User: The target is Hpt domain-containing protein.

Target sequence: MASDALEDRIRQIRLRLEGRLGDLIANLDAALASAPADAAPEGAFDLYTRLHNVSGSAGPVGLPEVGDAARALEELLTPWLKGGPALDGWREAFDGLKAAVAAGSR

Starting binder: MRKRFERRRKRLKKTLEKFARKLPHHIETNPEIRDLYEAIRDFLKFIKKLAEKGKPDYKKFLKLLKKREKNLKDIIKRPP

Structure prediction before any mutation:
């Protein structure tokens, strides 16, 4: 049926997204660990963009918790777009994203 | 149900066209966004043919049409 074919294609998109989340998390972890106290880390714009795309696409492909957690972190990383530091609370939000990704991969 | 189905099908088609117009760079460079766009595009082509040839499962397809319209609108609202 057409509805089954659409759902199968979306499931394939979900699996590919899941395959890339580990790299994103590793790169965010390194960037947040090395960031200056008053500035964005190197590569911040690319990382923000990747996180932004996850926050928008994860829910539609069947990972709503990942999407919500990515959005929560993204909101706290908005200063990176202008060279500023992450907002307070980013550590808890990032922990939430890691947890959502780990739960989704099971 | 045919009238609601056609209204929703046309709305999703318009939303998909807007999505492509607003986010062409994302479709070209983001595999998840591109594949989602193509999946919905192909779905719309198929259900249009199905509706021309017979009586589709309007209730099931209405549910999918609404869901995917919302998905696309939510992505459009978030600037790159």

All structures and binding outcomes here are computed, not measured.

The first trial swaps binder P79D, in a loop where proline only grazes target H52. Is the variant predicted to bind less or more avidly than the starting design?

Advisor: More avidly, and it becomes the running best. D79 hydrogen-bonds to target H52, while binder N30 and R78 gain hydrogen bonds to target N53 and the S55 backbone. Aspartate probably helps by offering an acceptor that proline's side chain lacks.

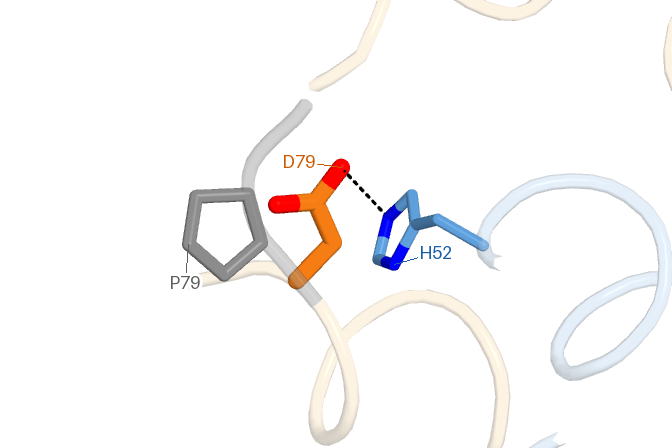
P79D beside target H52, with the old side chain gray, the new one orange and target residues blue. Only one of the repeated predictions is pictured each time, with dashes for its possible hydrogen bonds; the text follows the consensus of the predictions, so the two can differ.

User: Binder I33 in helix 3 rests on target S57, and binder N71 in helix 4 on target P60. Should I expect I33L with N71F to change binding?

Advisor: Yes, predicted binding is far worse. Both new residues keep the same partners, so the contacts explain little, and neither swap can be blamed alone.

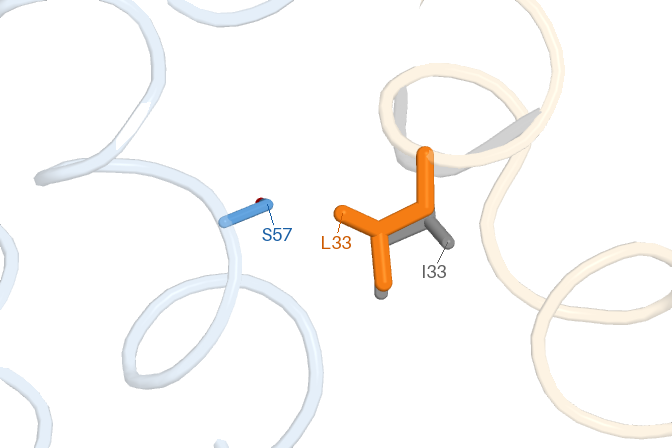
I33L near target S57.

User: Binder L64 in helix 4 touches target S3, and binder N71 touches target P60. Briefly: L64F plus N71P and binding?

Advisor: The pair greatly impairs modelled binding. F64 reaches target S3 and E7, and P71 still meets target P60, but binder R68 loses its salt bridge to E7. Proline may distort the helix, or the phenyl ring may crowd the interface.

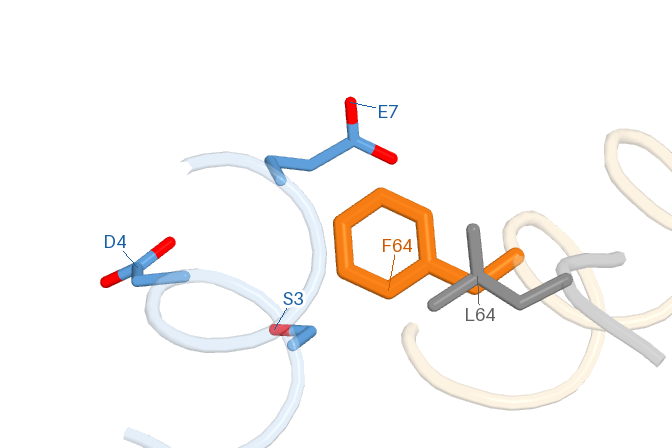
L64F with target S3, D4 and E7.

User: Binder loop residue N30 lies against target N53 and hydrogen-bonds to it. Describe how N30Q binds compared with the running best.

Advisor: It is predicted to bind more weakly. Q30 keeps the contact without the hydrogen bond, and binder D79 loses its bond to target H52. The longer side chain probably misplaces the amide.

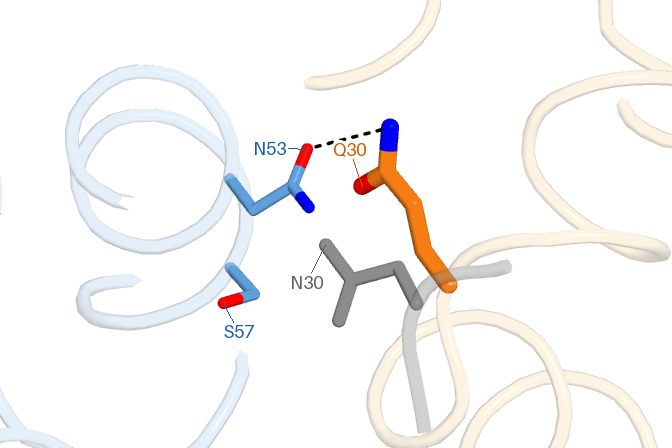
N30Q near target N53 and S57.

User: Binder F61 in helix 4 leans on target A2. Would F61D bind less well than the running best?

Advisor: No, about as well in the prediction, and the swap is not kept. D61 hydrogen-bonds to target S3, while binder K60 loses its bond to S3 and binder N30 its bond to target N53. Gains and losses may cancel.

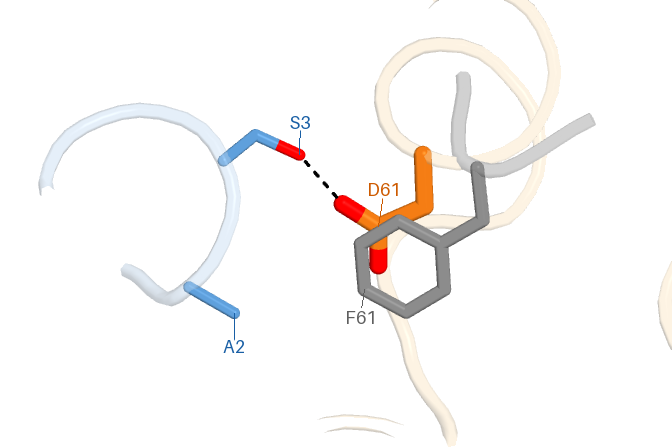
F61D beside target A2 and S3.

User: Binder N71 sits against target P60. Does N71T bind less or more avidly than the running best?

Advisor: More avidly, by prediction, so it joins P79D in the running best. T71 still meets target P60, whose nonpolar ring may suit threonine's methyl group. Binder K67 gains a salt bridge to target E7, and the binder T29 backbone bonds to target N53. The three hydrogen bonds gained in the first trial drop out, so they seem dispensable in that form.

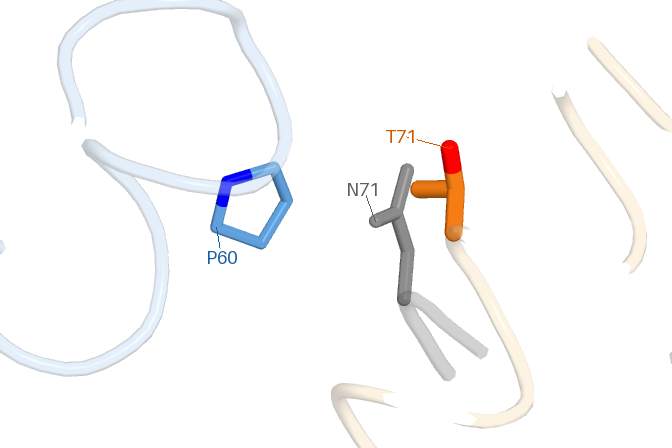
N71T against target P60.

User: Binder E32 in helix 3 touches target I13 and L17 and pairs with R20. Binder K60 in helix 4 touches target S3 and pairs with D4. Should I expect E32R with K60Q to leave binding intact?

Advisor: No, it is predicted to be far worse, and no reliable bound arrangement emerges. Arginine would face a like charge at target R20, and glutamine cannot form the D4 salt bridge. Either could contribute.

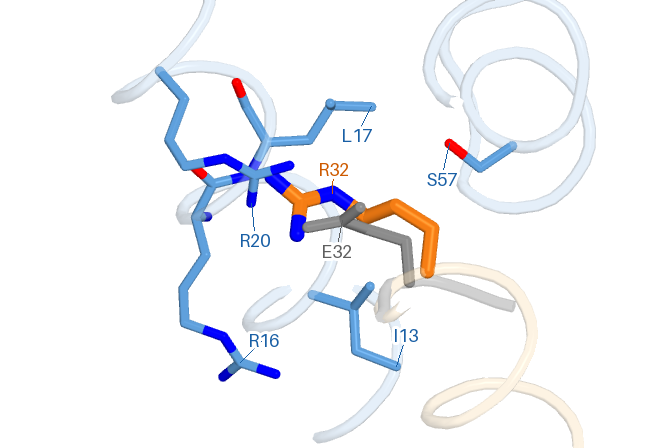
E32R laid onto the earlier design's pose, with target I13, R16, L17 and R20.

User: Binder I75 in helix 4 covers target P60. Briefly: I75A and binding?

Advisor: It sharply impairs predicted binding. A75 hardly reaches P60, and although binder L36 now touches that proline, the bond from binder T29 to target N53 is lost. Alanine seems too small for this hydrophobic contact.

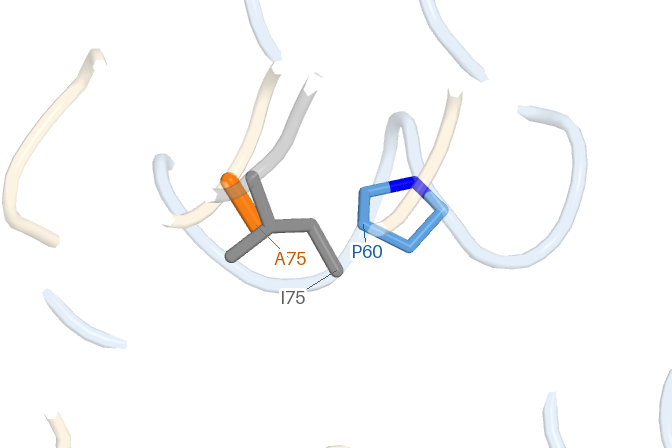
I75A near target P60.

User: Binder A39 in helix 3 nestles against target R9. Describe how A39Q compares with the running best.

Advisor: It is modelled to bind much more weakly. The binder docks differently, with Q39 just brushing target I13 and R16. The original arrangement probably has room only for a small side chain.

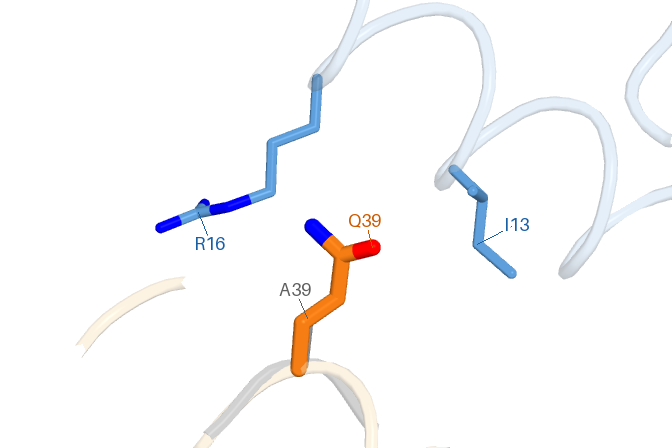
A39Q near target I13 and R16, with the old binder laid onto the new pose.

User: Binder E32 and D35, both in helix 3, touch target I13 and form salt bridges to target R20 and R16 respectively. Would E32F with D35Y bind less well?

Advisor: Yes, far less well in the prediction, with no dependable placement on the target. The pair replaces two complementary charges with bulky rings, which plausibly explains the loss, though their shares are unknown.

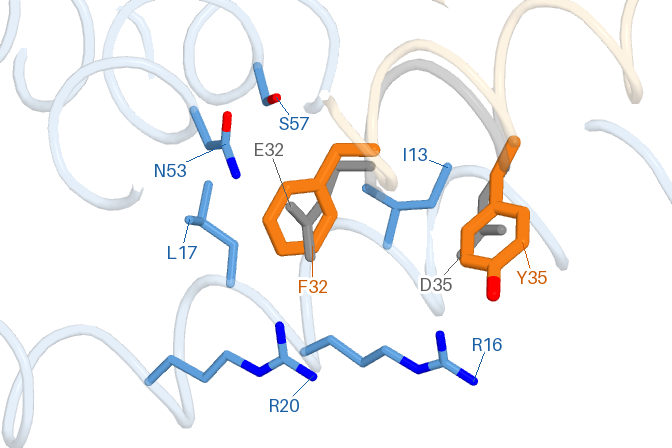
E32F and D35Y with target I13, R16, L17 and R20.

User: Binder E32 pairs with target R20, and binder A39 touches target R9. Does E32R with A39K bind less or more avidly?

Advisor: Much less avidly, as computed, and the docking is too uncertain to assign contacts. Both swaps bring positive charge toward target arginines, so repulsion is a likely cause, perhaps with crowding at binder position 39.

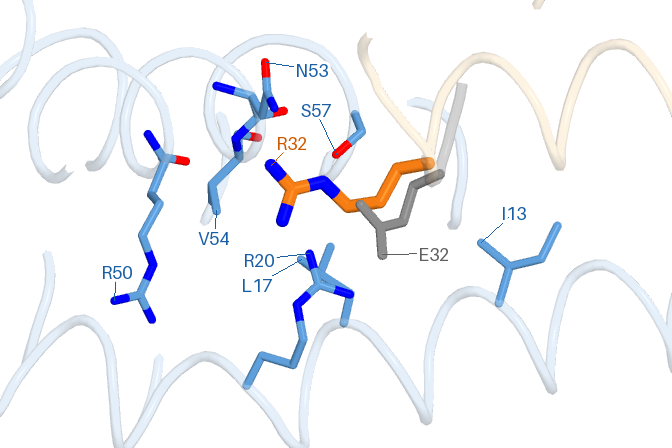
E32R laid onto the earlier design's pose, with target I13, L17 and R20.

User: Binder L36 in helix 3 contacts target I10. Should I expect L36I to change binding?

Advisor: Yes, predicted binding becomes far worse. I36 meets target V61 instead, binder T71 leaves target P60, and binder T29 loses its bond to target N53. The two side chains are equal in size, so branching nearer the backbone probably spoils the fit.

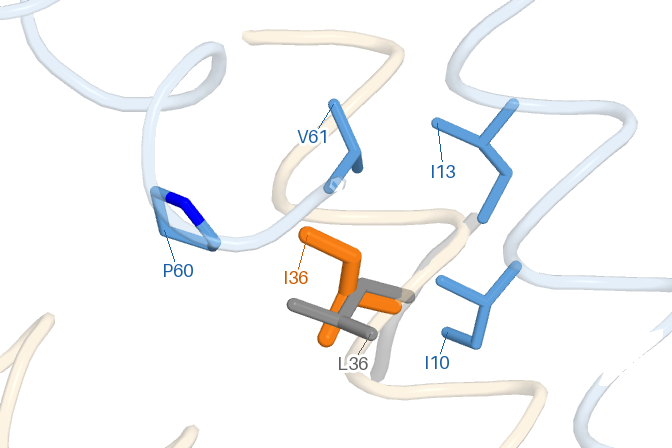
L36I among target I10, I13, P60 and V61.

User: Binder N30 now rests on target N53 and hydrogen-bonds to its backbone. Briefly: N30S and binding?

Advisor: It severely impairs modelled binding. S30 hydrogen-bonds to N53 but no longer lies snugly against it, and binder T29 loses its bond there. With glutamine also unfavorable, asparagine's length and shape appear to matter.

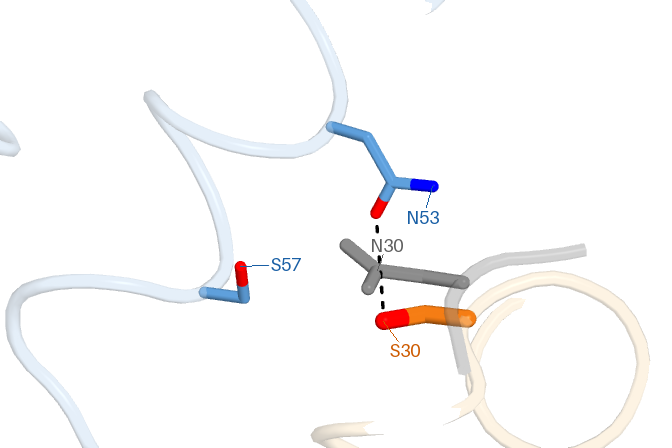
N30S near target N53 and S57.

User: Binder K67 in helix 4 forms a salt bridge with target E7. Describe how K67Y compares with the running best.

Advisor: It is expected to bind much more weakly. Y67 finds no lasting partner and the binder shifts, suggesting that the charge pair helps hold helix 4 in place.

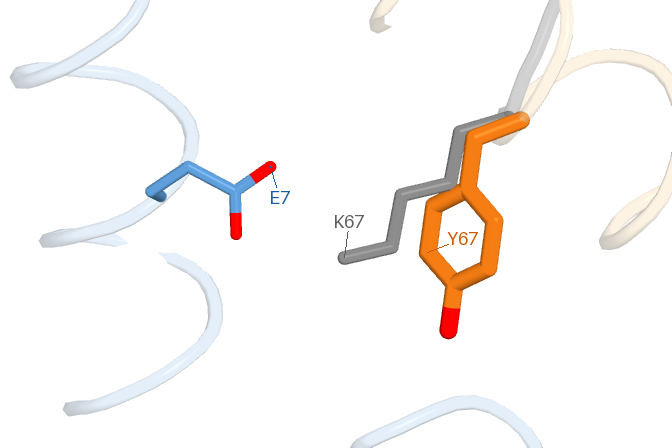
K67Y near target E7.

User: Binder R78 in helix 4 pairs with target D68 but also lies against the positively charged target R71. Would R78Q bind less well?

Advisor: No, predicted binding is about the same, and the running best stands. Q78 only skims target G56 and R71. Losing an attraction and a repulsion together may even out.

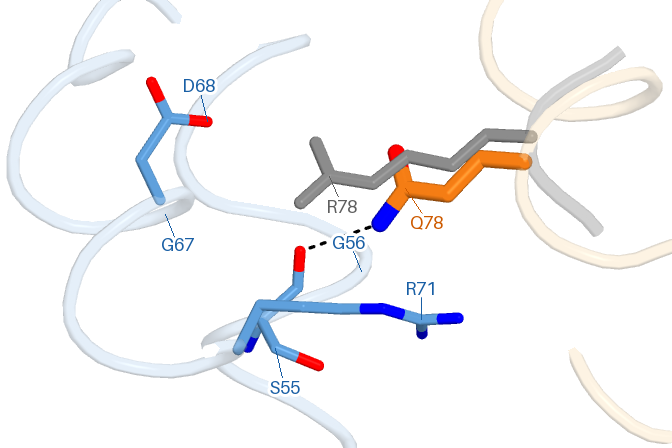
R78Q with target G56, D68 and R71.

User: Binder K60 contacts target S3 and D4, and binder R78 contacts target D68 and R71. Does K60R with R78L bind less or more avidly?

Advisor: Less avidly, in the prediction. R60 keeps its contacts and adds a hydrogen bond to target S3, while L78 loses the D68 salt bridge and scarcely reaches target R71. R78Q gave up that bridge without harm, so the contacts leave the decline unexplained.

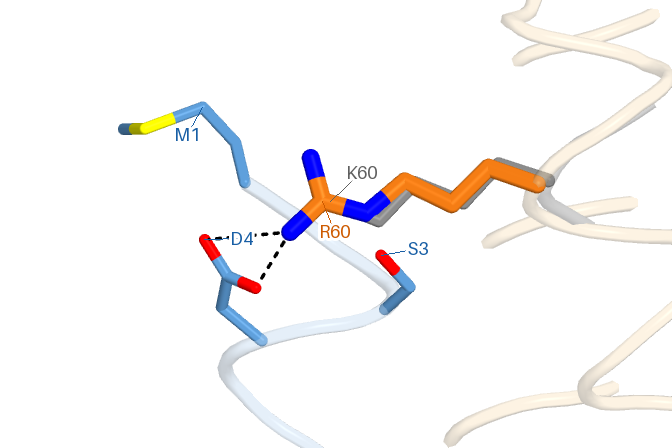
K60R beside target M1, S3 and D4.

User: Binder F61 touches target A2 and S3, and binder L64 touches target S3, L6 and E7. Should I expect F61D with L64T to change binding?

Advisor: Yes, for the better as modelled, and both enter the running best. D61 and T64 each hydrogen-bond to target S3, and binder F43 gains contact with target A2. Small polar groups seem to suit the serine's hydroxyl. F61D alone made little difference on an earlier design, but L64T is untested alone, so the credit stays with the pair.

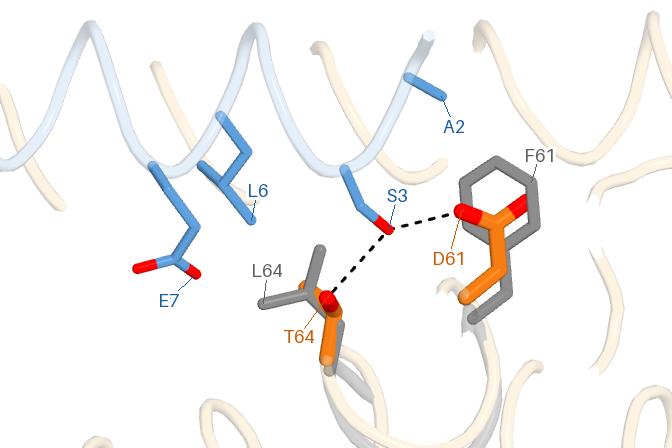
L64T and F61D with target A2, S3, L6 and E7.

User: Binder F43 in helix 3 spans target A2 and L6. Briefly: F43V and binding?

Advisor: It greatly impairs predicted binding. V43 keeps L6 but loses A2, probably because valine is too short to cover both.

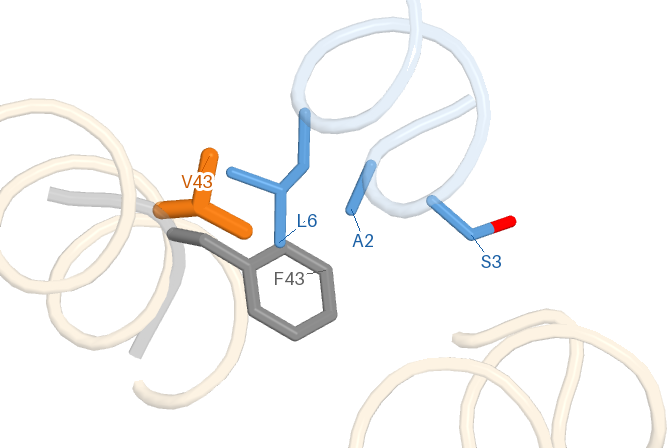
F43V near target A2, S3 and L6.

User: Which design is best overall?

Advisor: The one carrying F61D, L64T, N71T and P79D. It is predicted to bind far better than the start, with a confidently modelled interface, where binder D79 now forms a salt bridge with target R71.

Final binder: MRKRFERRRKRLKKTLEKFARKLPHHIETNPEIRDLYEAIRDFLKFIKKLAEKGKPDYKKDLKTLKKREKTLKDIIKRDP

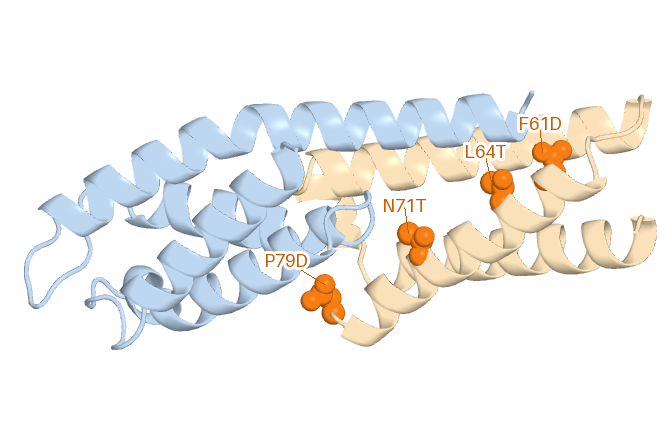
The whole final complex, with the target pale blue, the binder pale orange and side chains that differ from the start as orange spheres.

User: What does this target want from a binder?

Advisor: The predictions favor complementary charges along two binder helices. In helix 3, acidic E32, D35 and D42 meet target R20, R16 and R9, though D42 is untested and the others change only in paired swaps. In helix 4, basic K60 meets target D4, and K67 and R68 meet target E7.

They also favor closely fitted nonpolar side chains: binder L36 on target I10, small A39 at target R9, large F43 across target A2 and L6, and I75 beside T71 on target P60. Polar contacts complete the interface, with binder N30 at target N53 and binder D61 and T64 at target S3. Binder position 79 prefers aspartate to proline, and position 78 tolerates glutamine.

The predictions argue against placing positive charge opposite the target's arginines, replacing the binder's charged residues at 32, 35 and 67 with aromatic rings, enlarging A39, or shrinking F43 or I75. Even conservative swaps at binder N30 and L36 are best avoided.